Reading an antibody interface on ribonuclease VapC

A phenylalanine on a helix of the bacterial ribonuclease VapC marks this site, together with nearby isoleucines, an adjoining loop and a helical stretch bearing positive charges. The binder is an antibody Fv. All structures and binding outcomes here come from computational prediction, and none is measured.

Target sequence: MYLLDTDILIDIQRGHAPAIAWFASLPELPSVPGFVVMELIQDAQNKQKLRHTLKLVAPLTTIWPTEADLNRALSDFTAYHLSDSLGLLDALIGACAVGRGATLCTFNVKHYRVIPGLVMAQPYTR

Starting design: VH: EVQLVESGGGLVQPGGSLRLSCAASGFKFSQFSMNWVRQAPGKGLEWVSWINPDGSETYYADSVKGRFTISRDNAKNSLSLQMNSLRDEDTAVYYCARQVSFGDFHLMDVWGQGTTVTVSS VL: DIQMTQSPSSVSASVGDRVTITCRASQGISNNLAWYQQKPGKAPKFLIYAANRKDSGVPSRFSGSGSGTDFTLTISSLQPEDFATYYCLQDYSFPWTFGGGTKVEIK

Predicted complex (target, then binder):
């Protein structure tokens, strides 16, 4: 099961050919954390951009953490925020992936590497 | 490996009916919109019909609206085109095609080999 | 319905020539324009979406441009394997419509 981080969806949205080729090659659509969808919406500057964002993610399954996942995110954020600059959204997104046993597709490896049990992939050359 | 295989083509008289099938394999069929595209002998491509992943929405070309019905069975990984009141101008090779979408943009990225429908004149 | 007018209907060219194919929409379609290649006896093959975004396997000699109503597919240096018929498709609104096609023949 693949779970997409924000940077992957931005690459697809801007038409980055390796991202498009990778996404089109998949036999099954990946999923997206709800927090990633919200981050994309936060960056939308007008209604037209918002509609394009919503259409991009519409065919994808949106994944939300369970309460157990949220407690693990809190634990990870507490442990690594000061020592490793783990961000709030990164902790939440990482916990979604861990809780689902999913592979998180991301190029933001520096921020995620501290999260225990997180499996990551860099699915194309950037 | 992603594959689409059409079947059910043949010779039919004007006013007759025919049901085309498209068998899908190598991908999660229930997640993708599907299309029928046809090509009359020596002519260009004509988009015929579209269906969304759960089958709740359909659209048709004006030339076939009211006569053709697109449907899907996600449990069987099967796309169908029911063609009624067939006319000579419906003679064509019929392709099924998988769609991948990037927001508002749509690609028919995988096509079958086609099945031939001949409506006798 | 949106009508797509494609020109020329055919072109004969030599290997190495620059080939330009145009497609005109009957109304504005933003950049919702795709290009497909079809070789004789074969199903169509996707080349370009969103007017200018190529599939990863498409050679660099292919390029798309345009927006609104006027669109162009260019093959900068024609190769023997480029002998085919090319179709534009608008995906702006249903019903989706193809252009009439352009047959590229190698002299």
């Amino acid at each position: 099961m693949y779970l997409l981080d924000t940077d992957i969806l931005i690459d697809i949205q801007r038409g980055h050919a390796p991202a498009i080729a990778w996404f089109a090659s998949l036999p099954e659509l990946p999923s997206v954390p709800g927090f990633v969808v919200m981050e994309l919406i936060q960056d939308a500057q007008n209604k037209q951009k918002l509609r394009h964002t919503l259409k991009l993610v519409a065919p994808l399954t949106t994944i939300w953490p369970t309460e157990a996942d949220l407690n693990r995110a809190l634990s990870d954020f507490t442990a690594y925020h000061l020592s490793d600059s783990l961000g709030l959204l990164d902790a939440l997104i990482g916990a979604c992936a861990v809780g689902r046993g999913a592979t998180l597709c991301t190029f933001n490896v520096k921020h995620y590497r501290v999260i225990p049990g997180l499996v990551m992939a860099q699915p194309y050359t950037r | 490996e992603v594959q689409l295989v059409e079947s059910g083509g043949g010779l039919v008289q004007p006013g007759g009916s025919l049901r085309l099938s498209c068998a899908a394999s190598g991908f999660k069929f229930s997640q993708f919109s599907m299309n029928w595209v046809r090509q009359a002998p020596g002519k260009g491509l004509e988009w015929v019909s579209w269906i969304n992943p759960d089958g709740s929405e359909t659209y048709y070309a004006d030339s076939v609206k009211g006569r053709f019905t697109i449907s899907r069975d996600n449990a069987k990984n099967s796309l169908s085109l029911q063609m009624n009141s067939l006319r000579d101008e419906d003679t064509a090779v019929y392709y099924c095609a998988r769609q991948v979408s990037f927001g508002d943009f749509h690609l028919m990225d995988v096509w079958g080999q086609g099945t031939t429908v001949t409506v006798s004149s | 319905d949106i009508q797509m007018t494609q020109s020329p209907s055919s072109v004969s060219a030599s290997v190495g020539d620059r080939v330009t194919i145009t497609c005109r929409a009957s109304q504005g379609i933003s950049n919702n324009l795709a290009w497909y290649q079809q070789k004789p006896g074969k199903a169509p093959k996707f080349l370009i979406y969103a007017a200018n975004r190529k599939d990863s396997g498409v050679p660099s000699r292919f390029s798309g441009s345009g927006s609104g109503t006027d669109f162009t597919l260019t093959i900068s240096s024609l190769q023997p394997e480029d002998f085919a018929t090319y179709y534009c498709l608008q995906d702006y609104s249903f019903p989706w419509t193809f252009g009439g096609g352009t047959k590229v023949e190698i002299k």

Binder residues carry HC or LC for the heavy or light chain, and residues without that prefix belong to the target. Numbering is sequential along each chain. Each variant is made from the incumbent, the best design so far, and compared with it.

Q: What does HC R98F do at the base of CDR-H3?

A: It is predicted to impair binding severely. The arginine donates a hydrogen bond to the backbone of A24, which a phenyl ring cannot do. The variant cannot be placed reliably on the target, so the loss of that bond is only a likely cause.

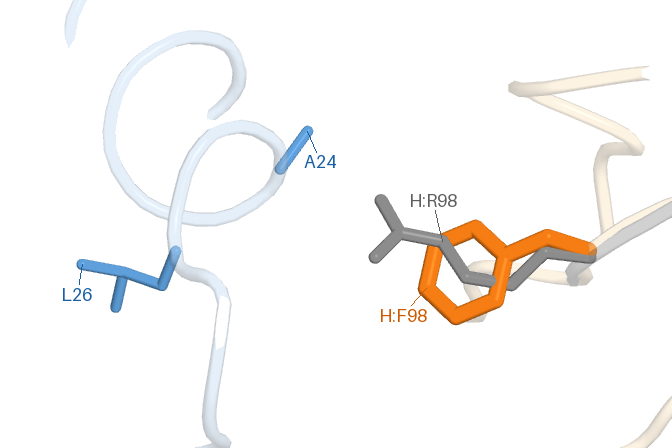
HC R98F is overlaid on the earlier pose, with the old side chain gray, the new one orange and target A24 and L26 blue. These views use one predicted model apiece and draw its polar contacts as dashes; only those that persist from model to model count as bonds in the text.

Q: How does HC Q31D, in CDR-H1, fare?

A: Predicted binding diminishes sharply. Glutamine rests against L29 and hydrogen bonds to its backbone. No dependable complex emerges with aspartate, which may be too short for this role and would bring a negative charge near E28.

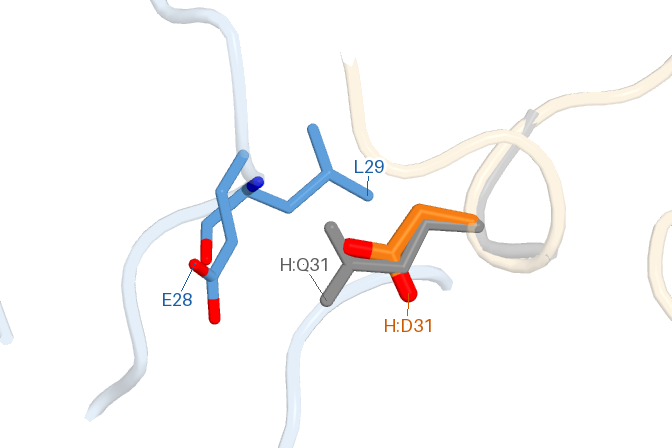
HC Q31D is overlaid on the earlier pose beside target E28 and L29.

Q: And HC Q31M at the same position?

A: This too is predicted to impair binding greatly, and the docking is uncertain. Methionine has length and no charge, but cannot reproduce the amide's hydrogen bond to L29. Together, the two substitutions suggest that glutamine's reach and polar tip both matter.

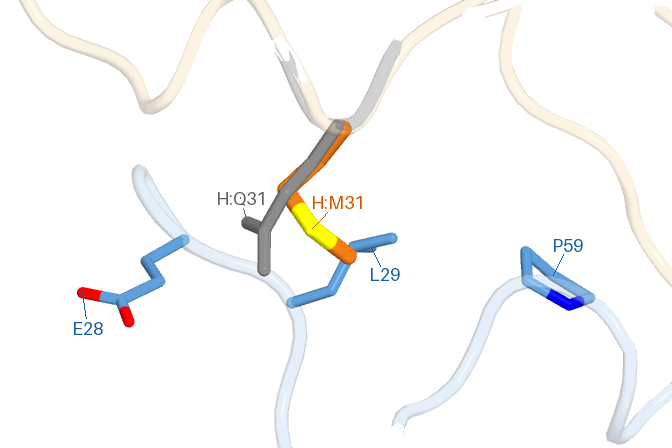
HC Q31M is overlaid on the earlier pose near target E28, L29 and P59.

Q: What follows from HC D104S in CDR-H3?

A: Binding is predicted to diminish markedly. The aspartate lies against K55 and forms a salt bridge with it. The variant's own contacts are unresolved, but neutral serine cannot supply that charge pairing, which plausibly explains the loss.

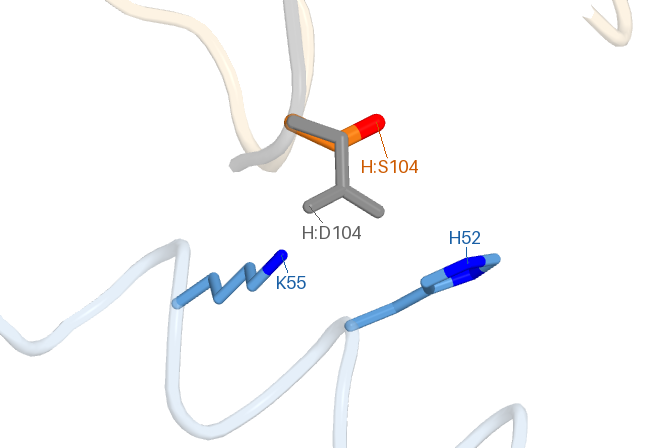
HC D104S is overlaid on the earlier pose next to target H52 and K55.

Q: What happens when HC F102I in CDR-H3 accompanies LC R53K in CDR-L2?

A: The pair is predicted to impair binding heavily. In the incumbent, HC F102 covers the hydrophobic patch of I12, I20 and F23, while LC R53 leans on G15. Both substitutions keep the chemical class and alter the shape. With no trustworthy structure for the variant, neither can be singled out.

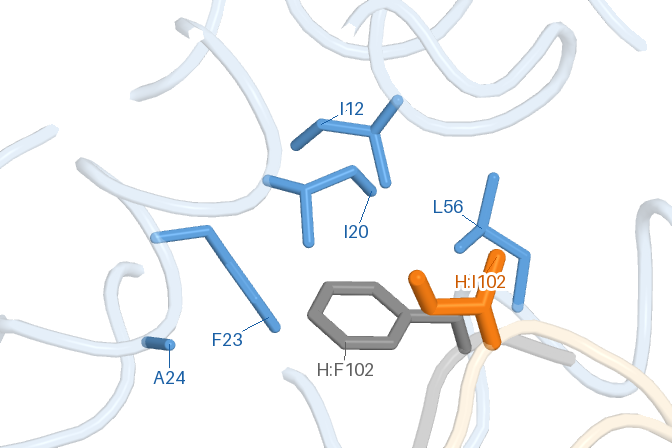
HC F102I is shown with target I12, I20, F23, A24 and L56.

Q: How do HC F105Y and HC D109M, both in CDR-H3, fare together?

A: They are predicted to boost binding greatly, and both carry forward in the new incumbent. HC D109 only grazes A24, whereas methionine settles against it. A flexible nonpolar chain should suit alanine's methyl group better than a carboxylate, which is costly to strip of water. Neither aromatic residue at HC 105 touches the target consistently. The contacts thus point toward methionine, but the two substitutions are not tested apart.

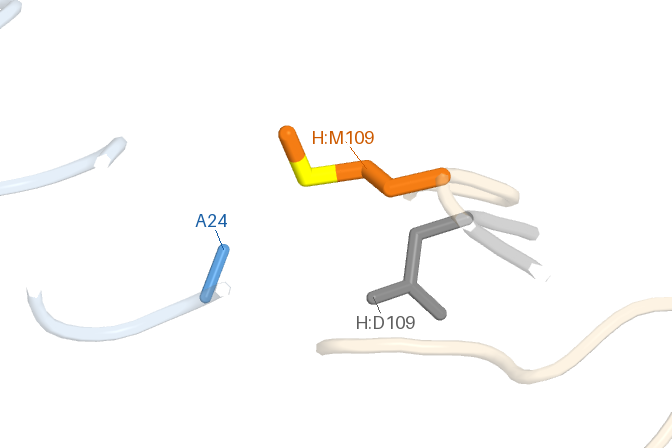
HC D109M is shown beside target A24.

Q: What is the effect of LC R53A in CDR-L2?

A: It is predicted to diminish binding. In this incumbent the arginine touches G15 and also hydrogen bonds to the backbone of Q13, while alanine keeps no lasting contact. HC F102 also parts from F23, and HC D104 no longer lies against K55, so the arginine may help orient the whole Fv.

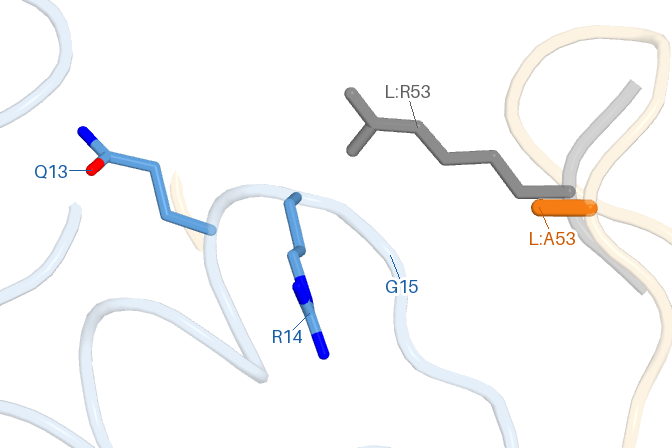
LC R53A is shown with target Q13, R14 and G15.

Q: What of the adjacent CDR-H3 substitutions HC G103R and HC D104I?

A: Predicted binding is severely impaired, and no clear arrangement of the complex results. The glycine only brushes K55 and L56, while the aspartate forms salt bridges with R51 and K55. Removing the acid and adding a positive charge beside this basic surface probably trades attraction for repulsion, although added bulk may also contribute.

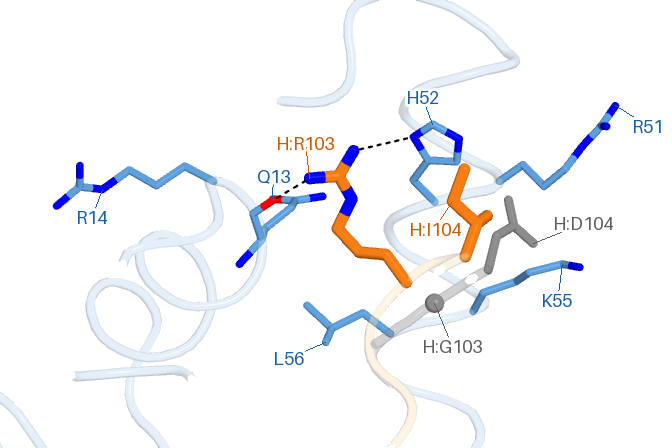
HC G103R and HC D104I are shown with target Q13, R14, R51, H52, K55 and L56.

Q: How does HC G103P compare with the incumbent?

A: Proline is predicted to impair binding. It sits more closely against K55 and L56 than glycine does, but packing is lost between HC D104 and K55 and between LC R53 and G15. Its ring restricts the backbone, so the local gain may come at the expense of loop shape.

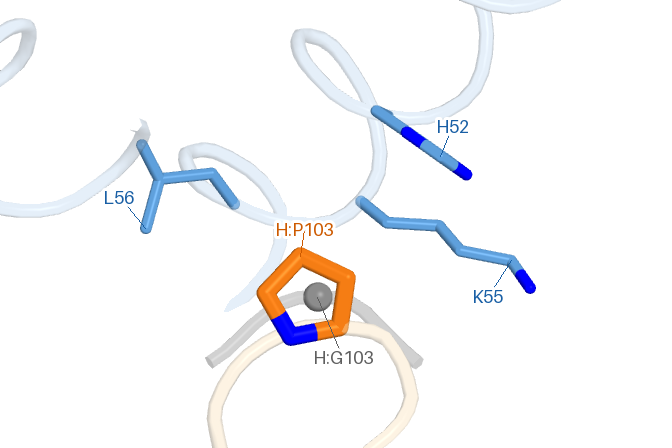
HC G103P is shown near target H52, K55 and L56.

Q: What results from HC G26P in CDR-H1 with HC V100L in CDR-H3?

A: Binding is predicted to diminish. Proline, like glycine, hardly reaches P27, and leucine meets F23 and A24 as valine does. Elsewhere, HC D104 stops resting on K55 and the framework residue LC Y49 leaves I20. A stiffer loop or a larger side chain could shift the fit, and this variant cannot tell which.

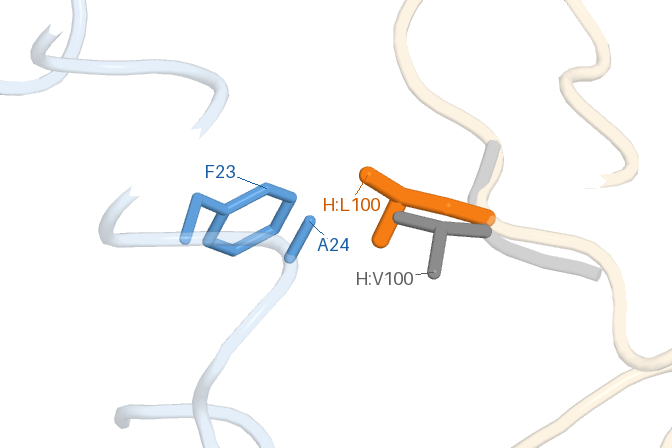
HC V100L is shown with target F23 and A24.

Q: What does HC F27L do in CDR-H1?

A: Predicted binding is essentially unchanged, and the incumbent stays. Leucine preserves the contact with P27, and HC F32 now touches that proline too. A nonpolar side chain seems sufficient here, with or without an aromatic ring.

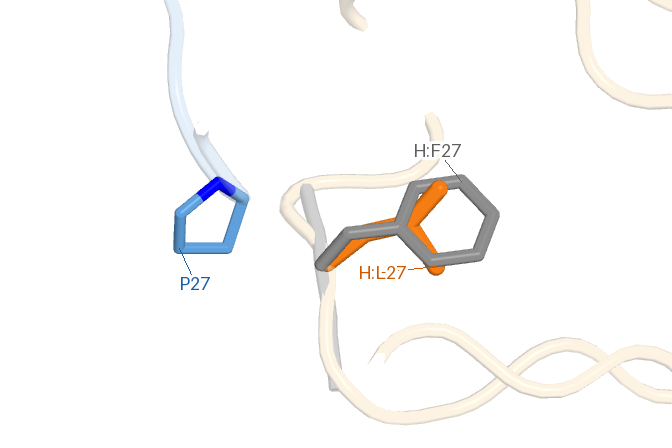
HC F27L is shown beside target P27.

Q: How does HC G103N, in CDR-H3, fare?

A: It is predicted to diminish binding steeply. Where glycine skims K55 and L56, asparagine makes a hydrogen bond to the backbone of Q13, and neighboring HC F102 loses F23. As with proline, a new contact coincides with losses elsewhere, suggesting that glycine's small size or backbone freedom lets the loop seat properly.

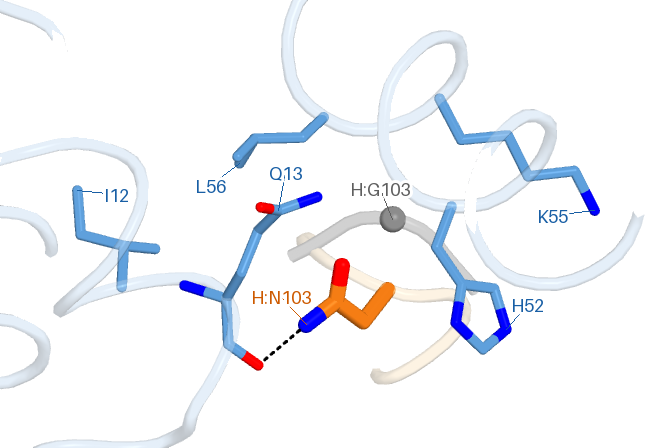
HC G103N is shown among target I12, Q13, H52, K55 and L56.

Q: What happens with HC F102I by itself?

A: It is predicted to improve binding, and this variant becomes the incumbent. Isoleucine meets I12, I20 and F23 just as phenylalanine does, so the contacts alone do not explain the gain; a compact branched chain may fit more snugly. The result casts suspicion on LC R53K in the earlier pair, though that variant also lacks HC F105Y and HC D109M.

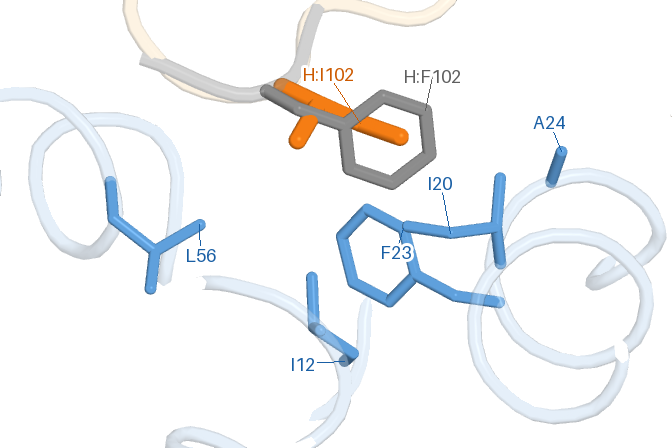
HC F102I is shown among target I12, I20, F23, A24 and L56.

Q: What comes of HC G26I in CDR-H1 together with HC I102M in CDR-H3?

A: The combination is predicted to impair binding substantially. HC 26 remains at the fringe of P27, while methionine at HC 102 keeps I20 and F23 but gives up I12. An unbranched chain may cover the patch less well, although replacing the glycine could also strain CDR-H1.

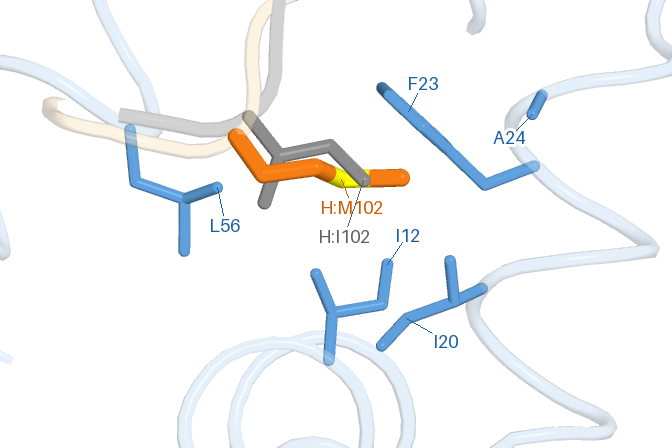
HC I102M is shown with target I12, I20, F23, A24 and L56.

Q: How do HC K28Y in CDR-H1 and HC R98V in CDR-H3 fare as a pair?

A: Predicted binding diminishes drastically, leaving the variant's placement in doubt. The lysine lies along E28, pairs with its charge and makes a backbone-to-backbone hydrogen bond with P27. The arginine here bonds to the backbones of A24 and L26. Tyrosine could keep the backbone bond but not the salt bridge, and valine has no side-chain donor, so either substitution could be costly.

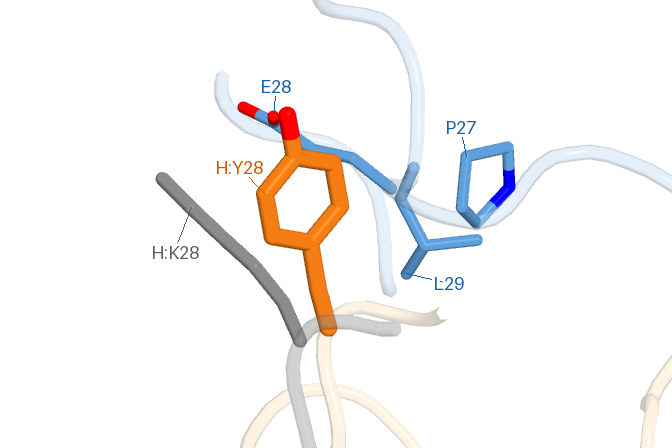
HC K28Y is overlaid on the earlier pose beside target P27, E28 and L29.

Q: What does HC R98I do alone?

A: It is predicted to impair binding greatly. The hydrogen bonds to A24 and L26 disappear, and isoleucine finds no stable contact in their place. Along with the phenylalanine and valine variants, this suggests that these backbone carbonyls call for a long hydrogen bond donor.

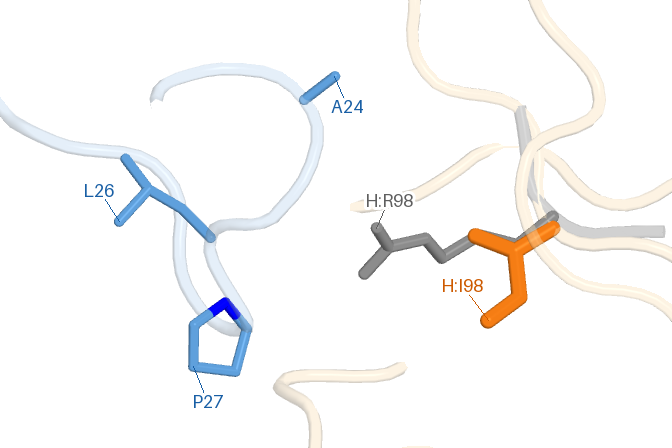
HC R98I is shown with target A24, L26 and P27.

The best design overall carries HC F102I, HC F105Y and HC D109M, which together are predicted to boost binding greatly over the start.

Final design: VH: EVQLVESGGGLVQPGGSLRLSCAASGFKFSQFSMNWVRQAPGKGLEWVSWINPDGSETYYADSVKGRFTISRDNAKNSLSLQMNSLRDEDTAVYYCARQVSIGDYHLMMVWGQGTTVTVSS VL: DIQMTQSPSSVSASVGDRVTITCRASQGISNNLAWYQQKPGKAPKFLIYAANRKDSGVPSRFSGSGSGTDFTLTISSLQPEDFATYYCLQDYSFPWTFGGGTKVEIK

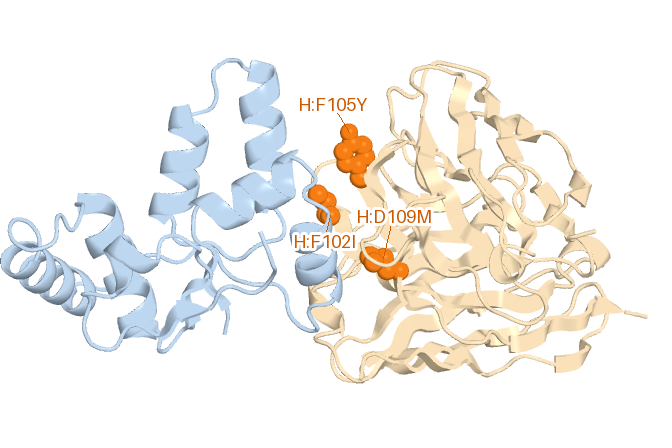
The final complex is shown with the target pale blue, the binder pale orange and side chains that differ from the start as orange spheres.

The predictions favor a binder with a nonpolar center and well-placed polar groups around it. At the center, isoleucine is preferred to phenylalanine at HC 102 against I12, I20 and F23, and HC V100 covers F23 and A24. HC M109 adds contact with A24, though it shares its credit with HC Y105. On the light chain, LC Y49 meets I20, LC S56 meets A17, and arginine is preferred at LC 53 beside G15.

Around that center, the predictions favor arginine at HC 98 for the backbones of A24 and L26, glutamine at HC 31 for L29, and an acid at HC 104 facing R51 and K55. HC K28 complements E28, HC F32 rests on L29, and either phenylalanine or leucine serves at HC 27 against P27. They disfavor trading the hydrogen bonding or charged side chains at HC 31, HC 98 and HC 104 for hydrophobic or shorter ones, and they disfavor replacing the glycine at HC 103, even when the replacement makes a new contact.